The target is a VapC family toxin of a type II toxin-antitoxin system, from Actinomycetota.

Target sequence: MSLLLDTATLIWATADPSRLSPAAAAALDGADDLFVSAASAWEVATKHRLGRLPTVGRLIERWDTELERFDLGQLDIAHRHTIRAGAIDVPHHDPFDRIIAAQAEIEDMTLVANDRAFDLFPVRRLW

Starting nanobody, numbered sequentially along the chain: EVQLVESGGGLVQAGGSLRLFCAASGFTFDDVLSAWLRQAPGKRREWVALIWSDGSTYYADSVKDRFTISRDNAKNTVSLQMNSLKPEDTAIYFCARRFAFTPLLWGQGTQVTVSS

Backbone model:
Amino acid sequence: MSLLLDTATLIWATADPSRLSPAAAAALDGADDLFVSAASAWEVATKHRLGRLPTVGRLIERWDTELERFDLGQLDIAHRHTIRAGAIDVPHHDPFDRIIAAQAEIEDMTLVANDRAFDLFPVRRLW
Amino acid sequence: EVQLVESGGGLVQAGGSLRLFCAASGFTFDDVLSAWLRQAPGKRREWVALIWSDGSTYYADSVKDRFTISRDNAKNTVSLQMNSLKPEDTAIYFCARRFAFTPLLWGQGTQVTVSS
Repeated sequence: MSLLLDTATLIWATADPSRLSPAAAAALDGADDLFVSAASAWEVATKHRLGRLPTVGRLIERWDTELERFDLGQLDIAHRHTIRAGAIDVPHHDPFDRIIAAQAEIEDMTLVANDRAFDLFPVRRLW
Repeated sequence: EVQLVESGGGLVQAGGSLRLFCAASGFTFDDVLSAWLRQAPGKRREWVALIWSDGSTYYADSVKDRFTISRDNAKNTVSLQMNSLKPEDTAIYFCARRFAFTPLLWGQGTQVTVSS
């Protein structure tokens, strides 16, 4: 089973795994492949620069090393992902979330995310 | 054929209350994720309240503690009780449903206008 982490799940899995639900923690332990979107890299870097995520500096500075340490694959954003993210007729407007949801749909991955509003998208969500 | 028909909209004074109803044909609400969405003048359509098939609910921060979504399985309706209404709640309100992984389906909407 291939899993795609949303940004909050990435932050919790790398910095404070006690915030993961038991089901999310078990799924992260048992998955064949774990992925993090380039959209999450963009989100973390953007929000950190704006002063909204002050504790993610190490993650940003050591991105490749940290993802490797947690056995997280890096999922690039392709044109088909961004076109789908722009086109999905769902009333949820966060551009990072829309790209992540579109990637989960297109790549047939289960999204690990606490935010239940993701259920508006045509994706499987685990929490 | 699958249809969603909203009703109960109208003009109400700030601080007042209004209850919206959504009737479904061609499916039953107990098998789907249902939602109320709204589109204020000049803004994008946004979700405001969700109800899952198991009866659990979830609200946007802007309406939490003022709005209540509920489902009546016997009448096959979903409703939205809106209390403590504010002028910024003025919008066209849409009932929506998600069946499995199919596209979100929504109705024609009902106008709610909150005067100051």

Every structure and binding outcome here is computed, not measured.

## Variant 1: L33K/R98Y

In the starting binder, our first template, L33 rests against the target's D119. The binder's R98 hydrogen-bonds to the backbone of target L120 and contacts L120, F121 and P122. Is binding gained or reduced with L33K/R98Y?

Prediction: Greatly reduced.

The binder no longer docks convincingly. Tyrosine may be unable to replace arginine's hydrogen bond, but either change could be responsible.

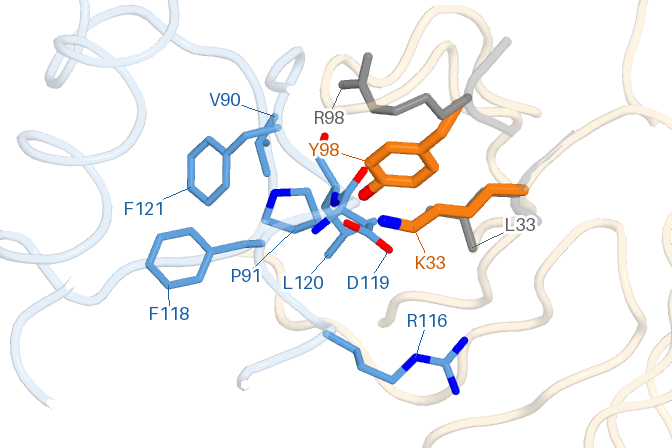
L33K/R98Y laid onto the template's pose, with old side chains gray, new ones orange and target residues, including D119, L120 and F121, blue. Each close-up shows one of several predicted models, with close polar atoms joined by dashes; the text goes by what most predictions agree on, which may be fewer bonds.

## Variant 2: A100G

The binder's A100, in CDR3, has no consistent contact with the target. Does the nanobody bind better with A100G?

Prediction: Yes, better.

Glycine makes no consistent contact either, so contacts don't explain the gain. It may let the loop adopt a more favorable shape. This becomes the template.

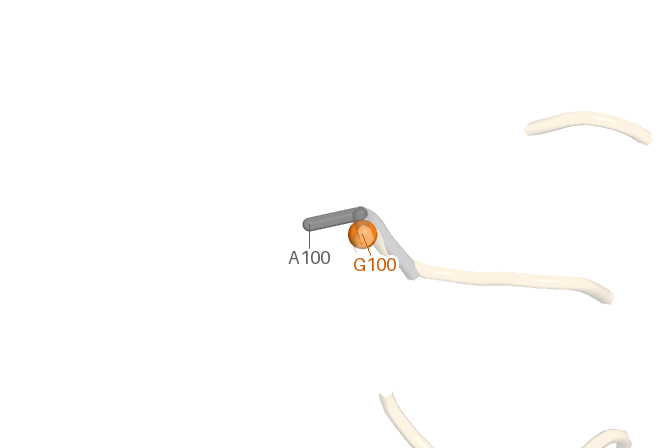
A100G, with no target residue close enough to draw.

## Variant 3: L104E

L104, also in the binder's CDR3, lies against the target's P91 and L120. Could you tell me whether L104E improves affinity?

Prediction: No, affinity drops sharply.

No reliable binding pose emerges. Putting a charge against two nonpolar side chains probably costs glutamate its water without offering a partner in return.

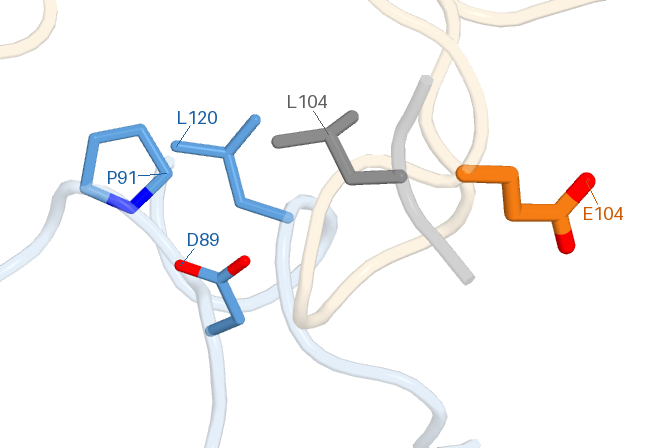
L104E laid onto the template's pose, near target D89, P91 and L120.

## Variant 4: L33K/Y58F

The binder's L33 touches target D119 and L120, while its Y58 hydrogen-bonds to D115 and contacts R116 and A117. If we make L33K/Y58F, do we lose affinity?

Prediction: Yes, affinity falls steeply.

The binder's placement becomes uncertain. Lysine might seem a natural partner for D119, but both variants carrying it fare badly, perhaps because L120 prefers a nonpolar neighbor. Removing the tyrosine hydroxyl could also contribute.

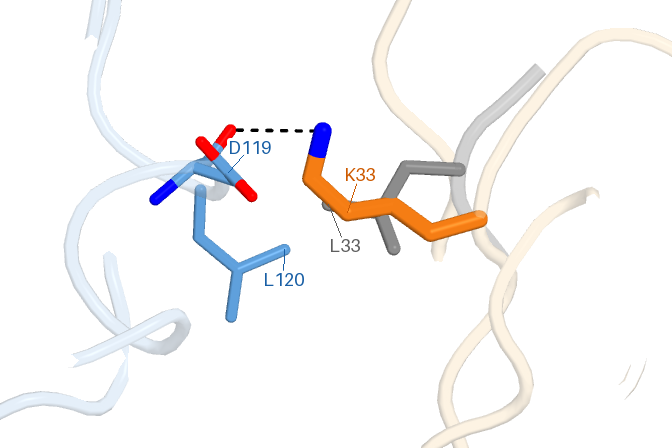
L33K beside target D119 and L120.

## Variant 5: L50P/R98N

The binder's L50, in CDR2, meets target L120, and its R98 lies along L120, F121 and P122. Does L50P/R98N retain, exceed or fall short of the template's binding?

Prediction: It falls far short.

The complex has no dependable pose. Proline may distort its strand, and asparagine lacks arginine's reach, though the two effects can't be separated.

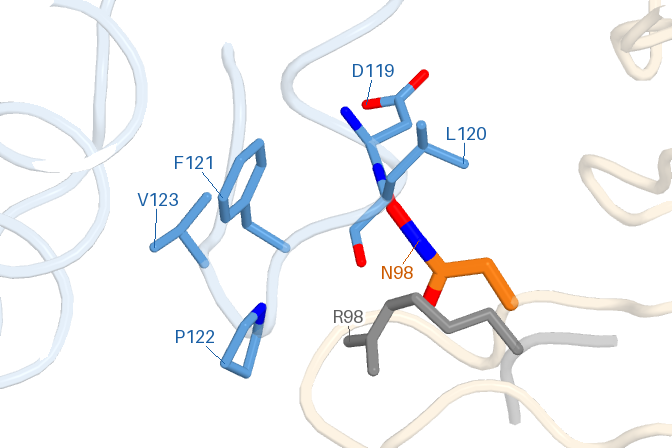
R98N beside the target stretch from D119 to V123.

## Variant 6: S56G/F101A

In the binder's CDR2, S56 hydrogen-bonds to target R116. In CDR3, F101 covers target P122, V123 and R124. Is binding gained or reduced with S56G/F101A?

Prediction: Gained.

G56 only grazes R116, A101 touches just V123, and the binder shifts. Its framework residue W47 now hydrogen-bonds to the backbone of target D89 and sits against V90 and P91. Meanwhile, binder L37 leaves P91, and binder R44 and R45 lose contacts with H93.

Smaller side chains may allow a better overall fit, though neither change can take the credit alone. Both join the template.

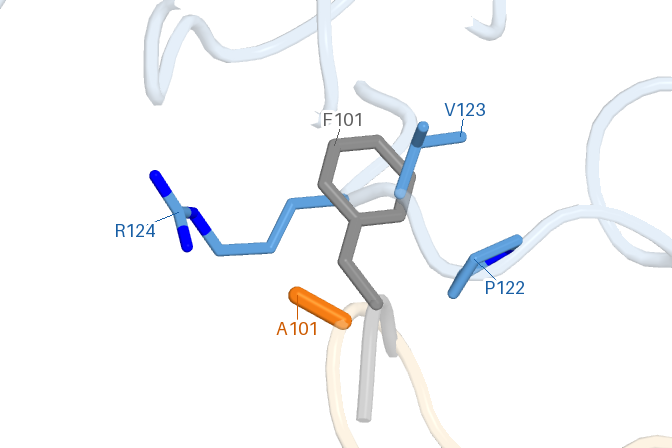
F101A near target P122, V123 and R124, with the old binder laid onto the new pose.

## Variant 7: D54E/T57A

In this pose, the binder's D54 forms a salt bridge with target R116, which neighboring T57 just brushes. Does the nanobody bind better with D54E/T57A?

Prediction: No, much worse.

Neither new residue holds a contact with the target. Glutamate keeps the charge, but its extra carbon may misplace it for the salt bridge. T57A could share the blame.

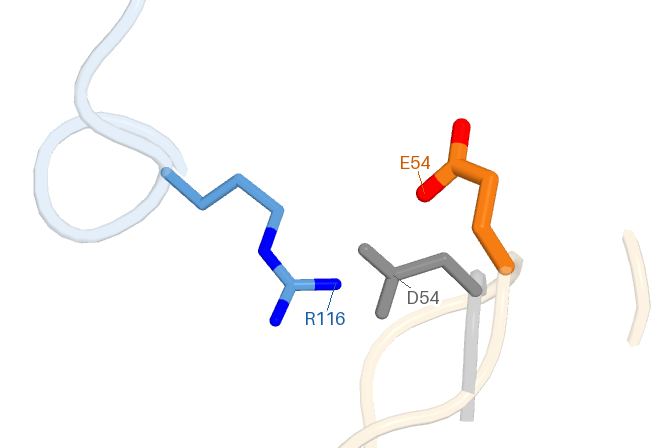
D54E beside target R116.

## Variant 8: L50I

The binder's L50 still leans on target L120. Does swapping it for its isomer, with L50I, improve affinity?

Prediction: Yes, affinity improves.

I50 reaches both P91 and L120, and the binder's W52 gains a contact with L120 too. Isoleucine branches closer to the backbone, which seems to fit this nonpolar patch more snugly. The template now carries L50I.

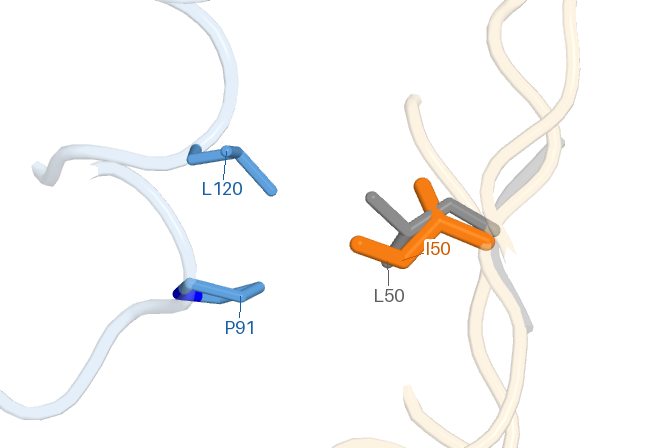
L50I with target P91 and L120.

## Variant 9: R98I

The binder's R98 hydrogen-bonds to the backbone of target L120 and rests against F121 and P122. If we make R98I, do we lose affinity?

Prediction: Yes, a great deal.

I98 touches only L120, with no hydrogen bond. The binder's W52 also loses its contact with D119, and its G100 loses a backbone hydrogen bond that the template makes to V123. Arginine's length and polar tip appear to anchor the loop, consistent with the earlier losses involving tyrosine and asparagine.

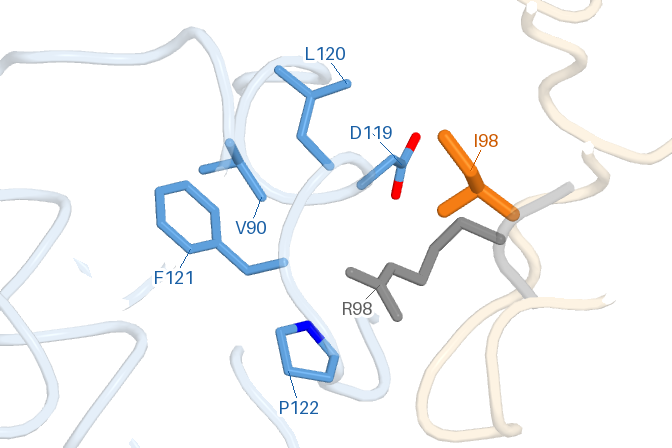
R98I near target V90, D119, L120, F121 and P122.

## Variant 10: G100L

The binder's G100 pairs with target V123, backbone to backbone. Does G100L retain, exceed or fall short of the template's binding?

Prediction: It falls well short.

The hydrogen bond disappears, and leucine only skims V123 and R124. A side chain here probably hinders the loop shape or close approach that glycine allows.

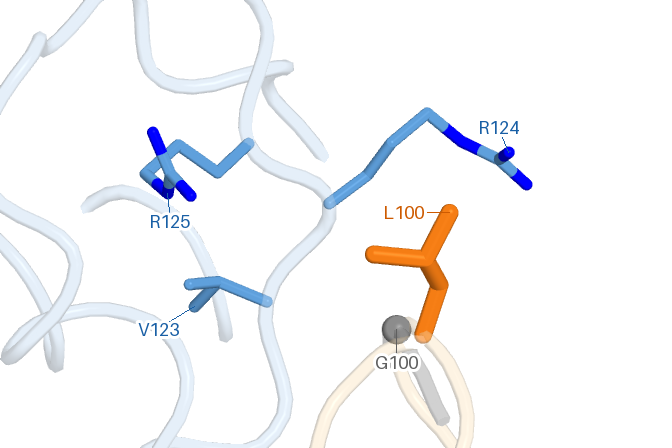
G100L near target V123, R124 and R125.

## Variant 11: G56P

The binder's G56 makes only glancing contact with target R116. Is binding gained or reduced with G56P?

Prediction: Neither; it's essentially unchanged.

Proline settles against R116, while the binder's I50 loses touch with P91. The two effects may cancel. The template keeps glycine.

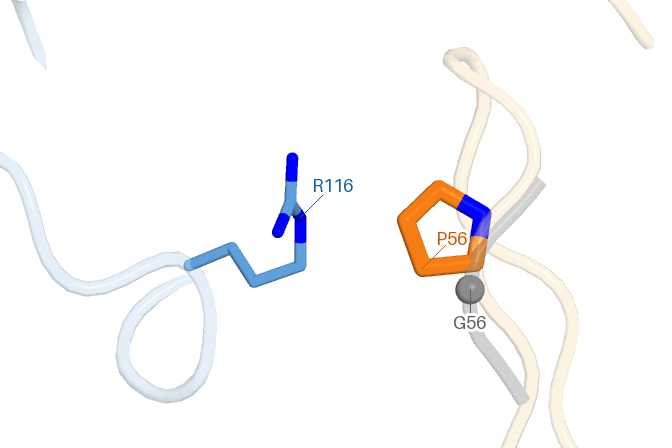
G56P beside target R116.

## Variant 12: Y58F

The binder's Y58 now lies against target P91. Does the nanobody bind better with Y58F alone?

Prediction: No, about the same.

Phenylalanine preserves the contact, suggesting that the ring matters more than the hydroxyl. This casts suspicion on L33K in variant 4, although Y58 had different partners in that template. Tyrosine stays.

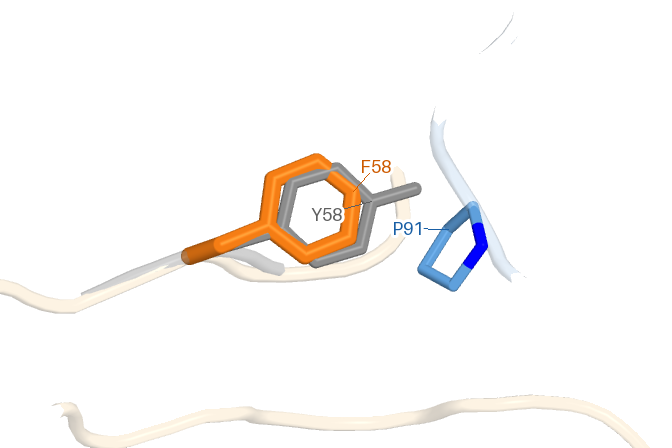
Y58F beside target P91.

## Variant 13: I50L/A101Y

The binder's I50 spans target P91 and L120, and its A101 touches V123. Would I50L/A101Y improve affinity?

Prediction: No, affinity drops sharply.

L50 contacts only L120, while Y101 spreads over P122, V123 and R124. The pose shifts, bringing binder L37 and R45 against P91, and R44 against H93. Binder W47 loses V90 and its hydrogen bond to D89, and W52 loses one to the R116 backbone.

This resembles the starting arrangement, so a large ring at 101 may favor that pose. However, the variant also undoes the helpful L50I.

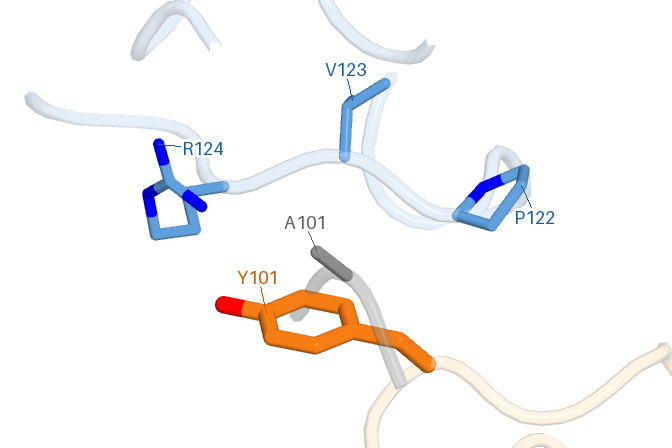
A101Y near target P122, V123 and R124.

## Variant 14: A101T

In the template, the binder's A101 contacts only target V123. If we make A101T, do we lose affinity?

Prediction: Yes, affinity falls.

Threonine reaches P122 and R124 as well as V123, but the wider contact doesn't pay. As with phenylalanine and tyrosine, extra bulk may keep the loop from seating well.

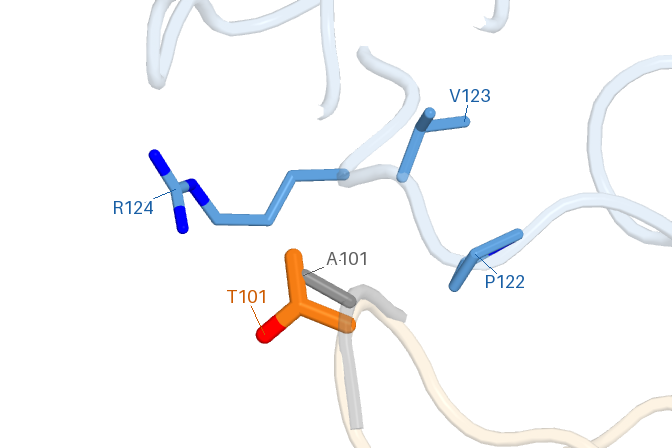
A101T near target P122, V123 and R124.

## Variant 15: D54Q

The binder's D54 pairs its negative charge with target R116. Does D54Q retain, exceed or fall short of the template's binding?

Prediction: It falls far short.

Glutamine still touches R116, but a neutral amide cannot form a salt bridge. Taken with the glutamate variant, this suggests that both charge and length matter.

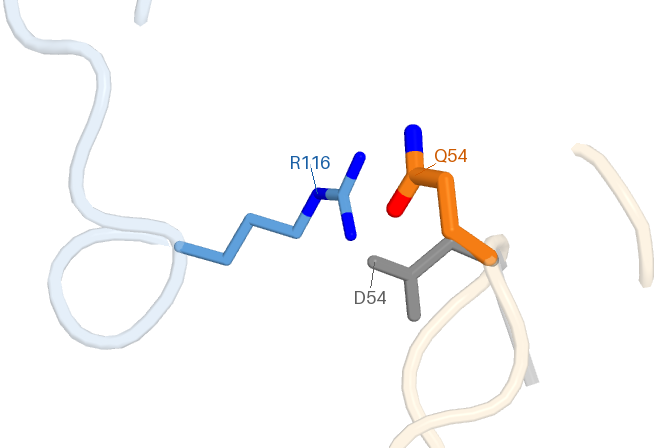
D54Q beside target R116.

## Variant 16: G100R

The binder's G100 meets target V123 through a backbone hydrogen bond. Is binding gained or reduced with G100R?

Prediction: Reduced, though less than with leucine.

The hydrogen bond survives, so contacts don't explain the loss. Positive charge near target R124 may be unwelcome, and since glycine also beats alanine and leucine, backbone freedom may be the common factor.

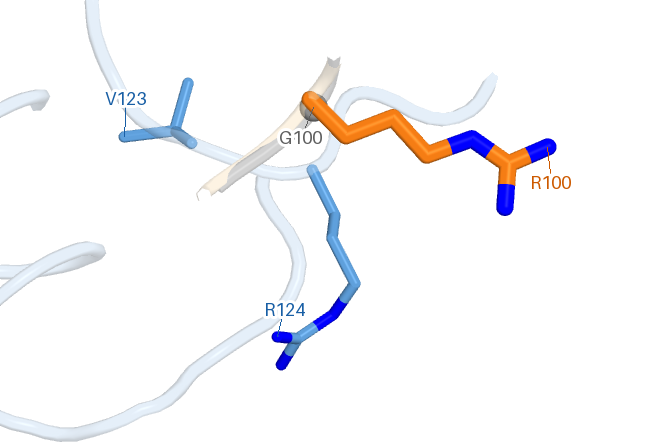
G100R near target V123 and R124.

## What this target wants

The best design is variant 8, carrying L50I/S56G/A100G/F101A. It is predicted to bind far better than the starting nanobody, with a confidently modelled interface.

Final sequence: EVQLVESGGGLVQAGGSLRLFCAASGFTFDDVLSAWLRQAPGKRREWVAIIWSDGGTYYADSVKDRFTISRDNAKNTVSLQMNSLKPEDTAIYFCARRFGATPLLWGQGTQVTVSS

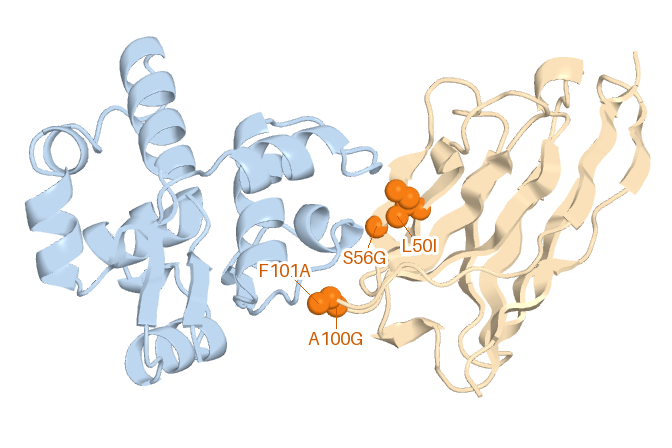
The whole final complex, with the target pale blue, the binder pale orange and side chains that differ from the start as orange spheres.

The predictions favor nonpolar and aromatic side chains around the target's V90, P91 and L120, supplied by the binder's L33, W47, I50, W52 and Y58. Isoleucine beats leucine at 50, and either tyrosine or phenylalanine serves at 58. The two tryptophans also hydrogen-bond to the target's backbone, W47 at D89 and W52 at R116.

They favor two charged anchors on the binder: a short, acidic D54 for target R116, and a long R98 that reaches the backbone of target L120. Beside target V123, they favor small residues, with glycine at binder position 100 and alanine at 101. Binder position 56 accepts glycine or proline.

They argue against replacing either anchor, adding bulk at 100 or 101, or putting glutamate at 104. Lysine at 33 and proline at 50 also look risky, though each appears only alongside another change.